# Fitting a minibinder to a DNA glycosylase

A tyrosine stands out in a loop of the putative 3-methyladenine DNA glycosylase from Clostridium botulinum, and an 86-residue minibinder gathers helix and loop residues around it. The structures and binding effects described here may be plausible, but all are computed, not measured.

Target sequence: MRLTRDFYAKDARVLAKELLGKVLVREVDGIKLKGKIVETEAYIGAIDKASHAYGGRRTKRTEPLYGKPGIAYVYFIYGKYFCFNIISKTEGEAEGVLIRALEPLENINLISKLRFNKEFEELNNYQRKNITSGPSKLCMAFNINRDNNWEDLCESSSLYVEDVFYNDFEIIETVRVGIDYAEEARDFLWRYYIKDNAFVSVK

Starting binder: MSPEARALLDRLQALMREAARKPEPDLAIIAQIKATRREALQLARAEGDEAARDRVKEVFEFFAGTMNARFPGSEEDFKPNPKDDE

Here is the predicted structure of the unmutated complex.
């Protein structure tokens, strides 16, 4: 069952935990790719030195952060490094959830071709474990890029999240990854992942 | 990762912390960040350490994204040489 606006209209830390176990669906050329969300991070705009919107910063690039809950904020840095975020809470308040890792569920050969330009059986053990175990890795594998920026997950036919009622897991709460430069924010326990899942990027 | 790769990653992150505390882009620190990133990627390639390569790239991309947001118009200052990723 597709998640609706009301599901996304909450604090990013609550949303980040509730997204665990949900299924990200991406349609590419008529084929639905599916992955279970297994690792998320919350970013709380104005107070979070790791957020692009810290201090109330608002630019053309960061404008999606201030949009309706349930829209995609997809940004890239140099080259093909995209990060996929789902906007939370309310329009005008910049916060959201970074999707850090997926467990691949359906159409794994197309996922493999998008990620590595190889069939899944041609991958080595590292590649198989790392096919979608990271924010840019999953974007590459699921063909999530700048064309998905601003996409409304409540209405899109090509990018959305489903509840499949998978809730039988423990959640680990810990520090976020890769934000050592973010002063006191580096210590916030705003990263969440499914305990013992093989596709979590950093344990 | 090897102790050598760990030391380079630690140095990279220390430089990133210093750069992030500045009120504007510090070109000298940015140059050191880019040089340290290049060295770390070269070592990861020489050691066949795909995990270290991916870690260095991720850490830099998060840092650069934050700096680009803090300092609009600074994208070229932080842009690494694309050959460093080859």
């Amino acid at each position: 069952m597709r998640l609706t606006r009301d599901f996304y209209a909450k604090d990013a830390r609550v949303l980040a935990k509730e997204l665990l176990g949900k299924v990200l669906v991406r349609e590419v050329d008529g084929i639905k790719l599916k992955g279970k969300i297994v690792e998320t991070e919350a970013y709380i705009g104005a107070i979070d030195k790791a957020s692009h919107a810290y201090g109330g910063r608002r630019t053309k690039r960061t404008e999606p952060l201030y949009g309706k809950p349930g829209i995609a904020y997809v940004y890239f840095i140099y080259g093909k490094y995209f990060c996929f975020n789902i906007i939370s809470k309310t329009e005008g308040e910049a916060e959201g959830v970074l999707i850090r890792a997926l467990e691949p569920l359906e159409n794994i050969n197309l996922i493999s071709k998008l990620r590595f330009n190889k069939e899944f059986e041609e991958l080595n053990n590292y590649q198989r474990k790392n096919i979608t175990s990271g924010p840019s890795k999953l974007c590459m594998a699921f063909n999530i890029n700048r064309d998905n920026n601003w996409e409304d997950l409540c209405e899109s036919s090509s990018l959305y999240v489903e509840d499949v009622f998978y809730n039988d897991f423990e959640i680990i709460e810990t520090v976020r990854v890769g934000i050592d430069y973010a002063e006191e924010a580096r210590d916030f326990l705003w990263r969440y992942y499914i305990k013992d899942n093989a596709f979590v990027s950093v344990k | 990762m090897s102790p050598e790769a760990r030391a380079l990653l630690d140095r990279l992150q220390a430089l990133m912390r210093e750069a992030a505390r500045k009120p504007e882009p510090d070109l000298a620190i940015i140059a050191q960040i880019k040089a340290t990133r290049r060295e770390a990627l070269q070592l990861a390639r020489a050691e066949g350490d795909e995990a270290a390569r991916d870690r260095v790239k991720e850490v830099f991309e998060f840092f650069a994204g934050t700096m680009n947001a803090r300092f609009p118009g600074s994208e070229e200052d932080f842009k690494p040489n694309p050959k460093d990723d080859e």

That tyrosine is the target's Y78. The binder's third helix runs past it and also reaches the target's Y126 and Y181. Each mutant is made from, and compared with, the best design so far, called the working design.

## 1. G65D/T66R

In helix 3, G65 grazes the target's H52, R61 and I77, while T66 hydrogen-bonds to its Y181. What happens when both become charged?

The pair is predicted to be very harmful. D65 forms a salt bridge with target R61 and both newcomers hydrogen-bond to target H52, but binder positions 62 and 66 lose their hydrogen bonds to Y181. Burying charges may cost more than the new bonds repay.

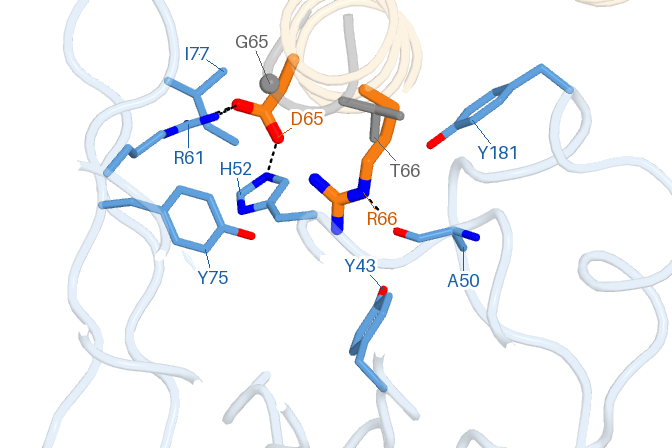
G65D/T66R near target A50, H52, R61 and Y181, with old side chains gray, new ones orange and target residues blue. Only one of the repeated predictions is pictured each time, with dashes for its possible hydrogen bonds; a bond that most other predictions lack is treated as absent in the text.

## 2. K57I/T66Y

K57 rests on target Y81, and T66 on target Y181. How do the more hydrophobic isoleucine and tyrosine fare?

They are predicted to be harmless, with no gain worth keeping. I57 still meets Y81, while Y66 stays against Y181 and hydrogen-bonds to the backbone of target K49 instead, perhaps an even trade.

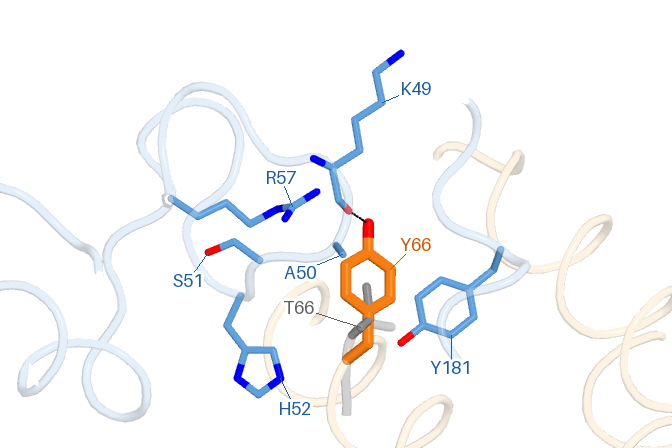
T66Y beside target K49, A50 and Y181.

## 3. R17F

R17, in helix 1, forms a salt bridge with target D180 but lies near the target's positive R186. What does an uncharged ring do here?

The prediction is severe harm. The binder no longer has a reliable modelled placement, which suggests that a ring cannot replace this positive side chain.

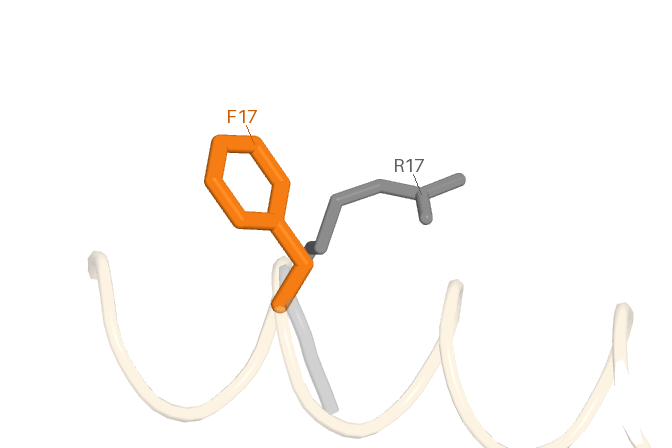
R17F, with the old binder laid onto the new pose and no target residue close enough to draw.

## 4. K79F

The binder's loop residue K79 lies against target Y78. Does phenylalanine suit that aromatic neighbor?

This edit is also predicted to be very harmful, and it leaves the binder's position uncertain. Lysine may offer what phenylalanine cannot: a flexible chain against the ring and a tip comfortable in water.

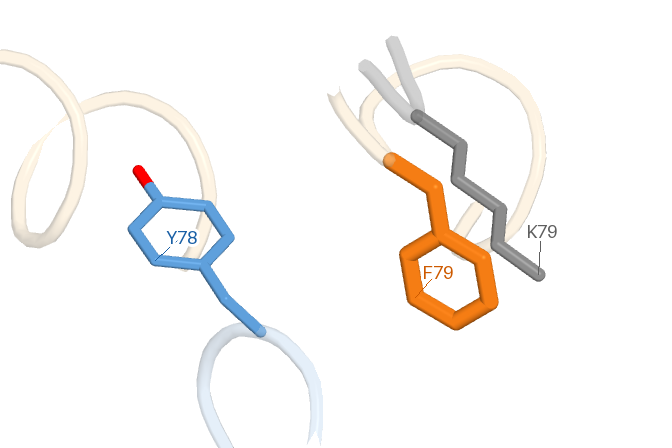
K79F with target Y78.

## 5. E61M/N68Q

In helix 3, E61 touches target I77 and Y81, and N68 hydrogen-bonds to target Y78. What comes of removing the charge and lengthening the amide?

Predicted to be helpful, both edits enter the working design. M61 extends its reach to target C83 and S136, while Q68 meets I77 and bonds to the Y78 backbone. Methionine plausibly suits this largely nonpolar patch, though the credit cannot be divided.

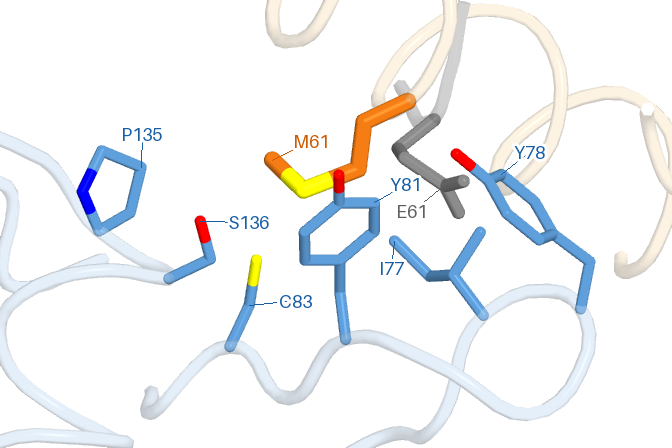
E61M among target I77, Y81, C83 and S136.

## 6. A51I/K79Y

A51, in helix 3, only brushes target Y126, and K79 leans on target Y78. How does added bulk at both play out?

It is predicted to be strongly harmful. I51 and Y79 contact those tyrosines, but binder D54 loses its packing against target Y126 and K137. Either that disturbance or another ring at 79 could be responsible.

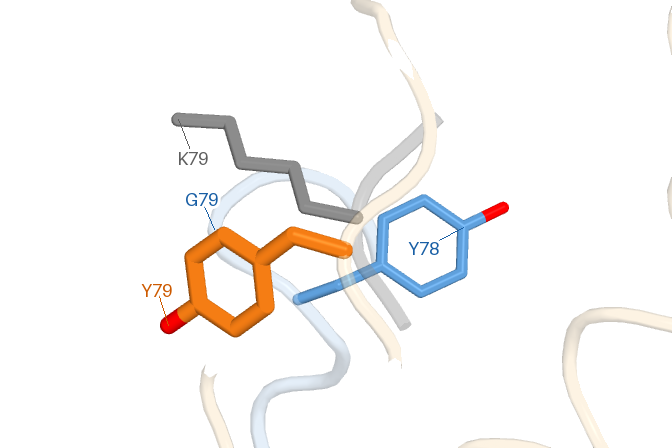
K79Y beside target Y78 and G79.

## 7. M61I

M61 spans target I77, Y81, C83 and S136. Can isoleucine do the same job?

The swap is predicted to be harmful. I61 picks up target Y78 but misses C83 and S136, and binder R17 and E58 lose their salt bridges. In this setting, a longer, unbranched chain seems to fit better.

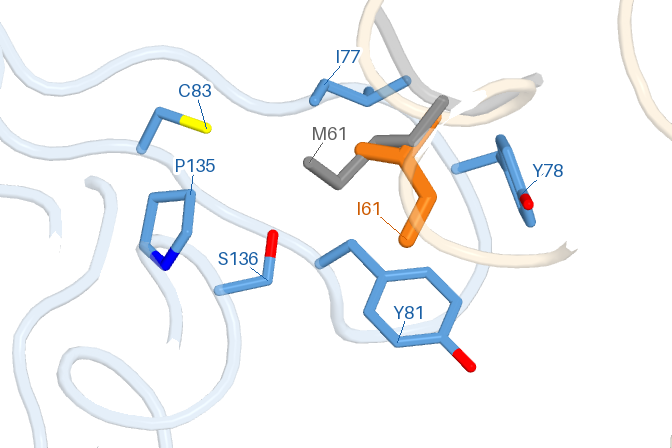
M61I among target I77, Y78, Y81 and C83.

## 8. A28E

A28, in helix 2, has no lasting contact with the target. Does a negative charge there matter?

The edit is predicted to be harmless and is not kept. E28 finds no steady partner either, probably because it lies outside the interface.

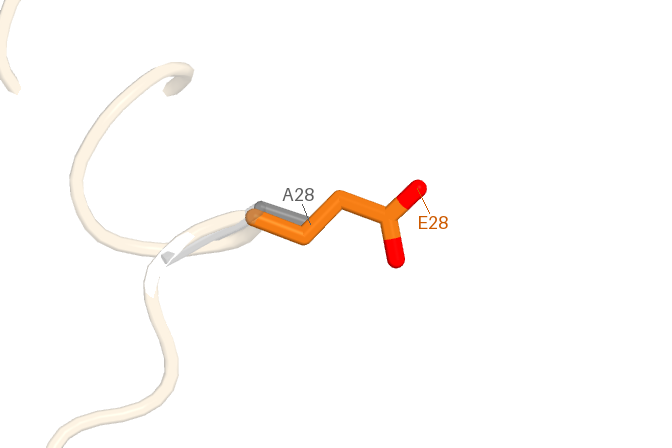
A28E, with no target residue close enough to draw.

## 9. D54E/E75W

D54, in helix 3, hydrogen-bonds to target Y126 and pairs with target K137, while E75, in helix 4, skims target Y78. What if both grow?

Together they are predicted to be very harmful. W75 settles against Y78, but E54 loses the aspartate's bonds. The longer acid may spoil a precise fit, although the tryptophan could share the blame.

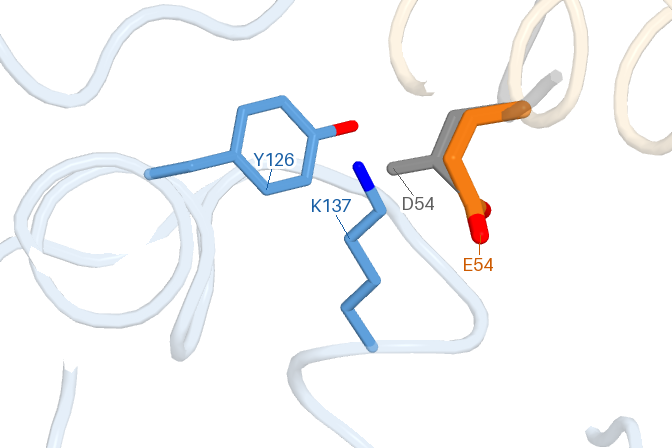
D54E facing target Y126 and K137.

## 10. A51L/R70Q

A51 grazes target Y126, and R70, later in helix 3, sits against the target's like-charged R57. What do leucine and a neutral glutamine change?

The predicted effect is neutral, so the working design stands. L51 still hardly reaches Y126, and Q70 keeps the R57 contact. The repulsion may have been mild all along.

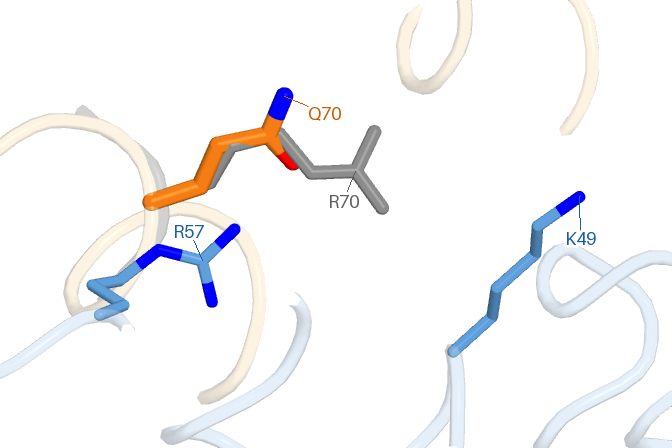
R70Q near target K49 and R57.

## 11. E50S/K79F

E50, in helix 3, lies against target Y126 and bonds to it through its own backbone, while K79 touches target Y78. How do serine and phenylalanine do together?

A very harmful effect is predicted. Both positions keep their contacts, though binder D54 again loses packing. Since K79F fares badly alone, it is the likelier cause.

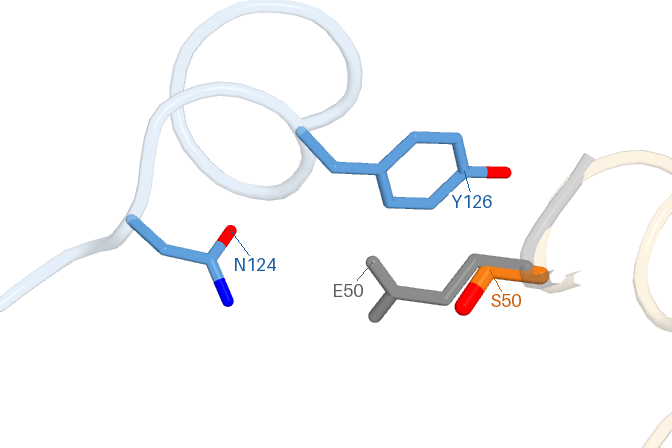
E50S beside target N124 and Y126.

## 12. M16Q

M16, in helix 1, makes glancing contact with target Y181. What about a polar side chain of similar size?

Glutamine is predicted to be slightly helpful and joins the working design. Q16 touches Y181 just as lightly, so the contacts do not explain the gain.

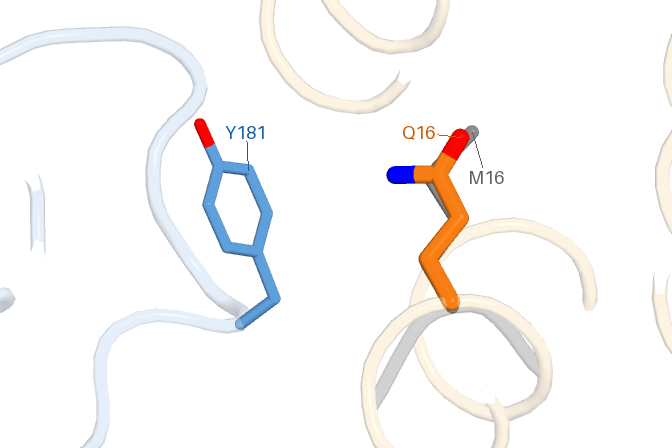
M16Q near target Y181.

## 13. L27P/A64V

L27, in helix 2, has no steady target partner, and A64, in helix 3, meets target Y78. What follows from proline and valine?

The mutant is predicted to be harmless and is set aside. P27 stays off the interface and V64 adds target I77, but binder Q68 loses its bond to the Y78 backbone. Gains and losses may cancel.

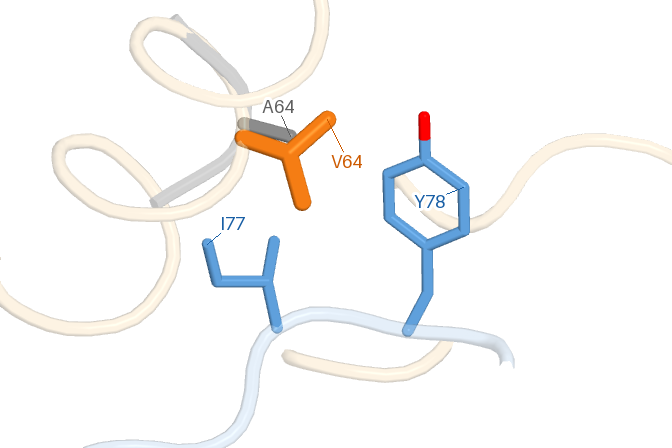
A64V beside target I77 and Y78.

## 14. M61I/T66H

M61 reaches target C83 and S136, and T66 bonds to target Y181. How does isoleucine at 61 behave with histidine at 66?

This combination is predicted to be harmless, leaving the working design unchanged. I61 again falls short of C83 and S136, and H66 rests on Y181 without a hydrogen bond. As M61I alone hurts an earlier design, histidine may be compensating.

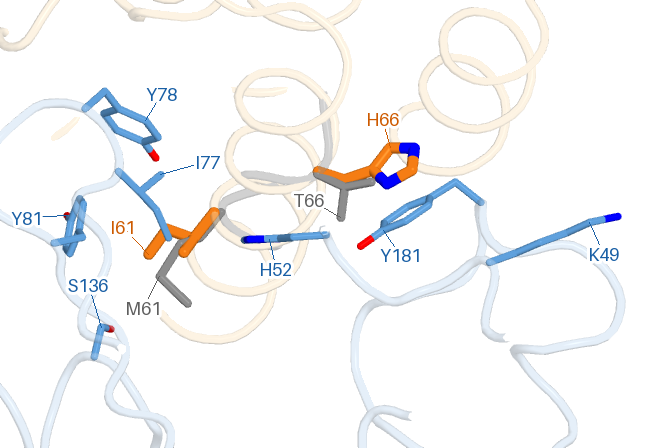
M61I/T66H with target I77, Y78, Y81 and Y181.

## 15. T66Y

T66 both touches and hydrogen-bonds to target Y181. What does tyrosine do on its own?

Its predicted effect is neutral, and it is not adopted. Y66 keeps the contact but drops the bond, so ring packing perhaps makes up the difference.

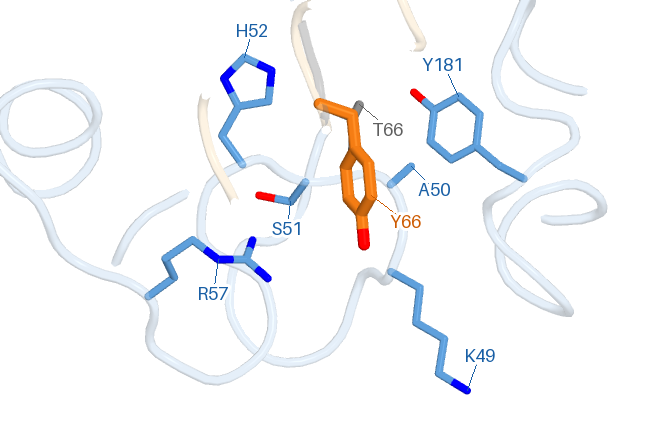
T66Y near target A50, H52 and Y181.

## 16. F62M/T66H

F62, in helix 3, nestles against target L98, P135 and G178, and its backbone bonds to target Y181, as T66 does. What if they become methionine and histidine?

The pair is predicted to be helpful and is carried forward. M62 retains only G178, H66 lies on Y181, and binder Q68 gains contacts with target I77 and the F76 backbone. A flexible residue at 62 may let the helix settle, but neither edit is tested alone.

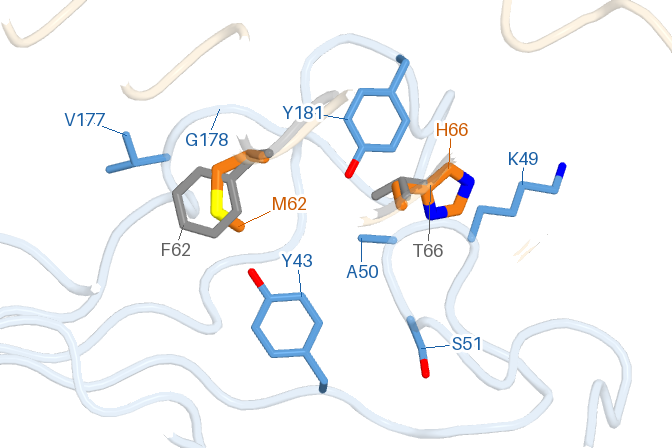
F62M/T66H near target V177, G178 and Y181.

## 17. R17K/E75D

R17 pairs with target D180, and E75 now pairs with target R61. Does shortening them matter if their charges remain?

These edits are predicted to be harmless and are not retained. D75 keeps its salt bridge, whereas K17 moves to target Y181 and binder Q13 hydrogen-bonds to D180. The bridge at 17 thus seems replaceable, so its loss alone may not explain R17F.

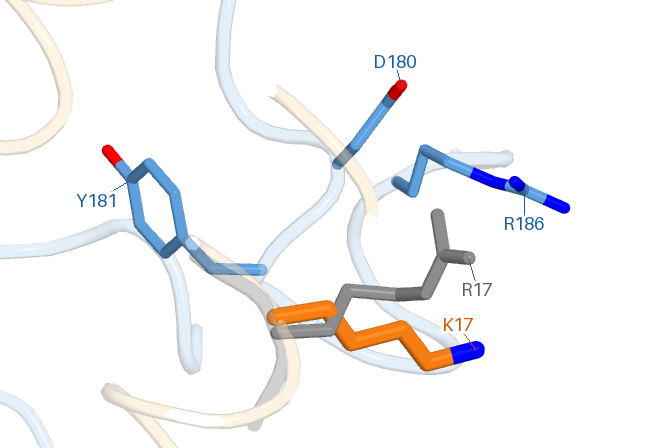
R17K with target D180, Y181 and R186.

## 18. D85I

D85, in the binder's tail, forms a salt bridge with target K80. How does a hydrophobic residue compare?

Isoleucine is predicted to be harmful. It has no steady target contact, and binder Q68 loses its hold on target I77 and the Y78 backbone. The charge pair probably helps tether the tail.

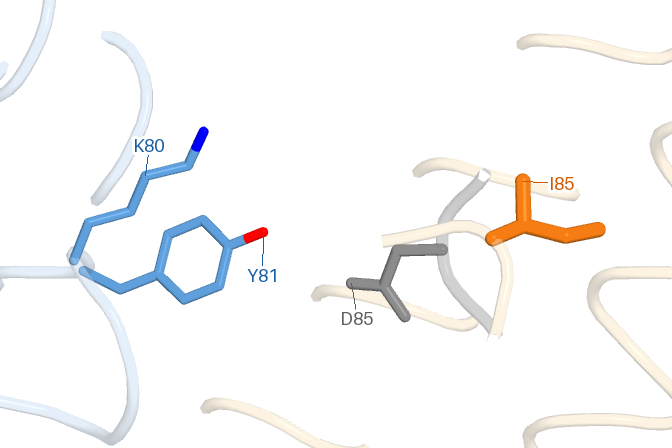
D85I near target K80 and Y81.

## What this target wants

The best design carries M16Q/E61M/F62M/T66H/N68Q and is predicted to be far better than the starting binder.

Final binder: MSPEARALLDRLQALQREAARKPEPDLAIIAQIKATRREALQLARAEGDEAARDRVKEVFMMFAGHMQARFPGSEEDFKPNPKDDE

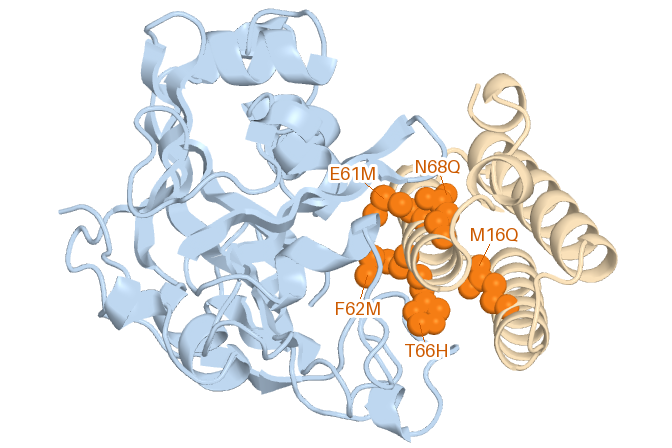
The final complex, with the target pale blue, the binder pale orange and side chains that differ from the start as orange spheres.

The predictions favor an interface carried by binder helix 3. Methionine at 61 reaches target C83 and S136, accompanied by glutamine at 68 bonding to the target's F76 and Y78 backbone. Methionine at 62 and histidine at 66 are favored together, against target G178 and Y181.

Around that core, the favored binder keeps a short acid at 54 for target Y126 and K137, lysine at 79 against target Y78, an acid at 85 for target K80, and a positive residue at 17. Glutamine at 16 offers a slight edge.

The predictions argue against phenylalanine at 17, aromatic rings at 79, isoleucine at 85 and the charged pair G65D/T66R. New contacts are a poor guide on their own, because a modelled gain at one position often comes with a loss at another.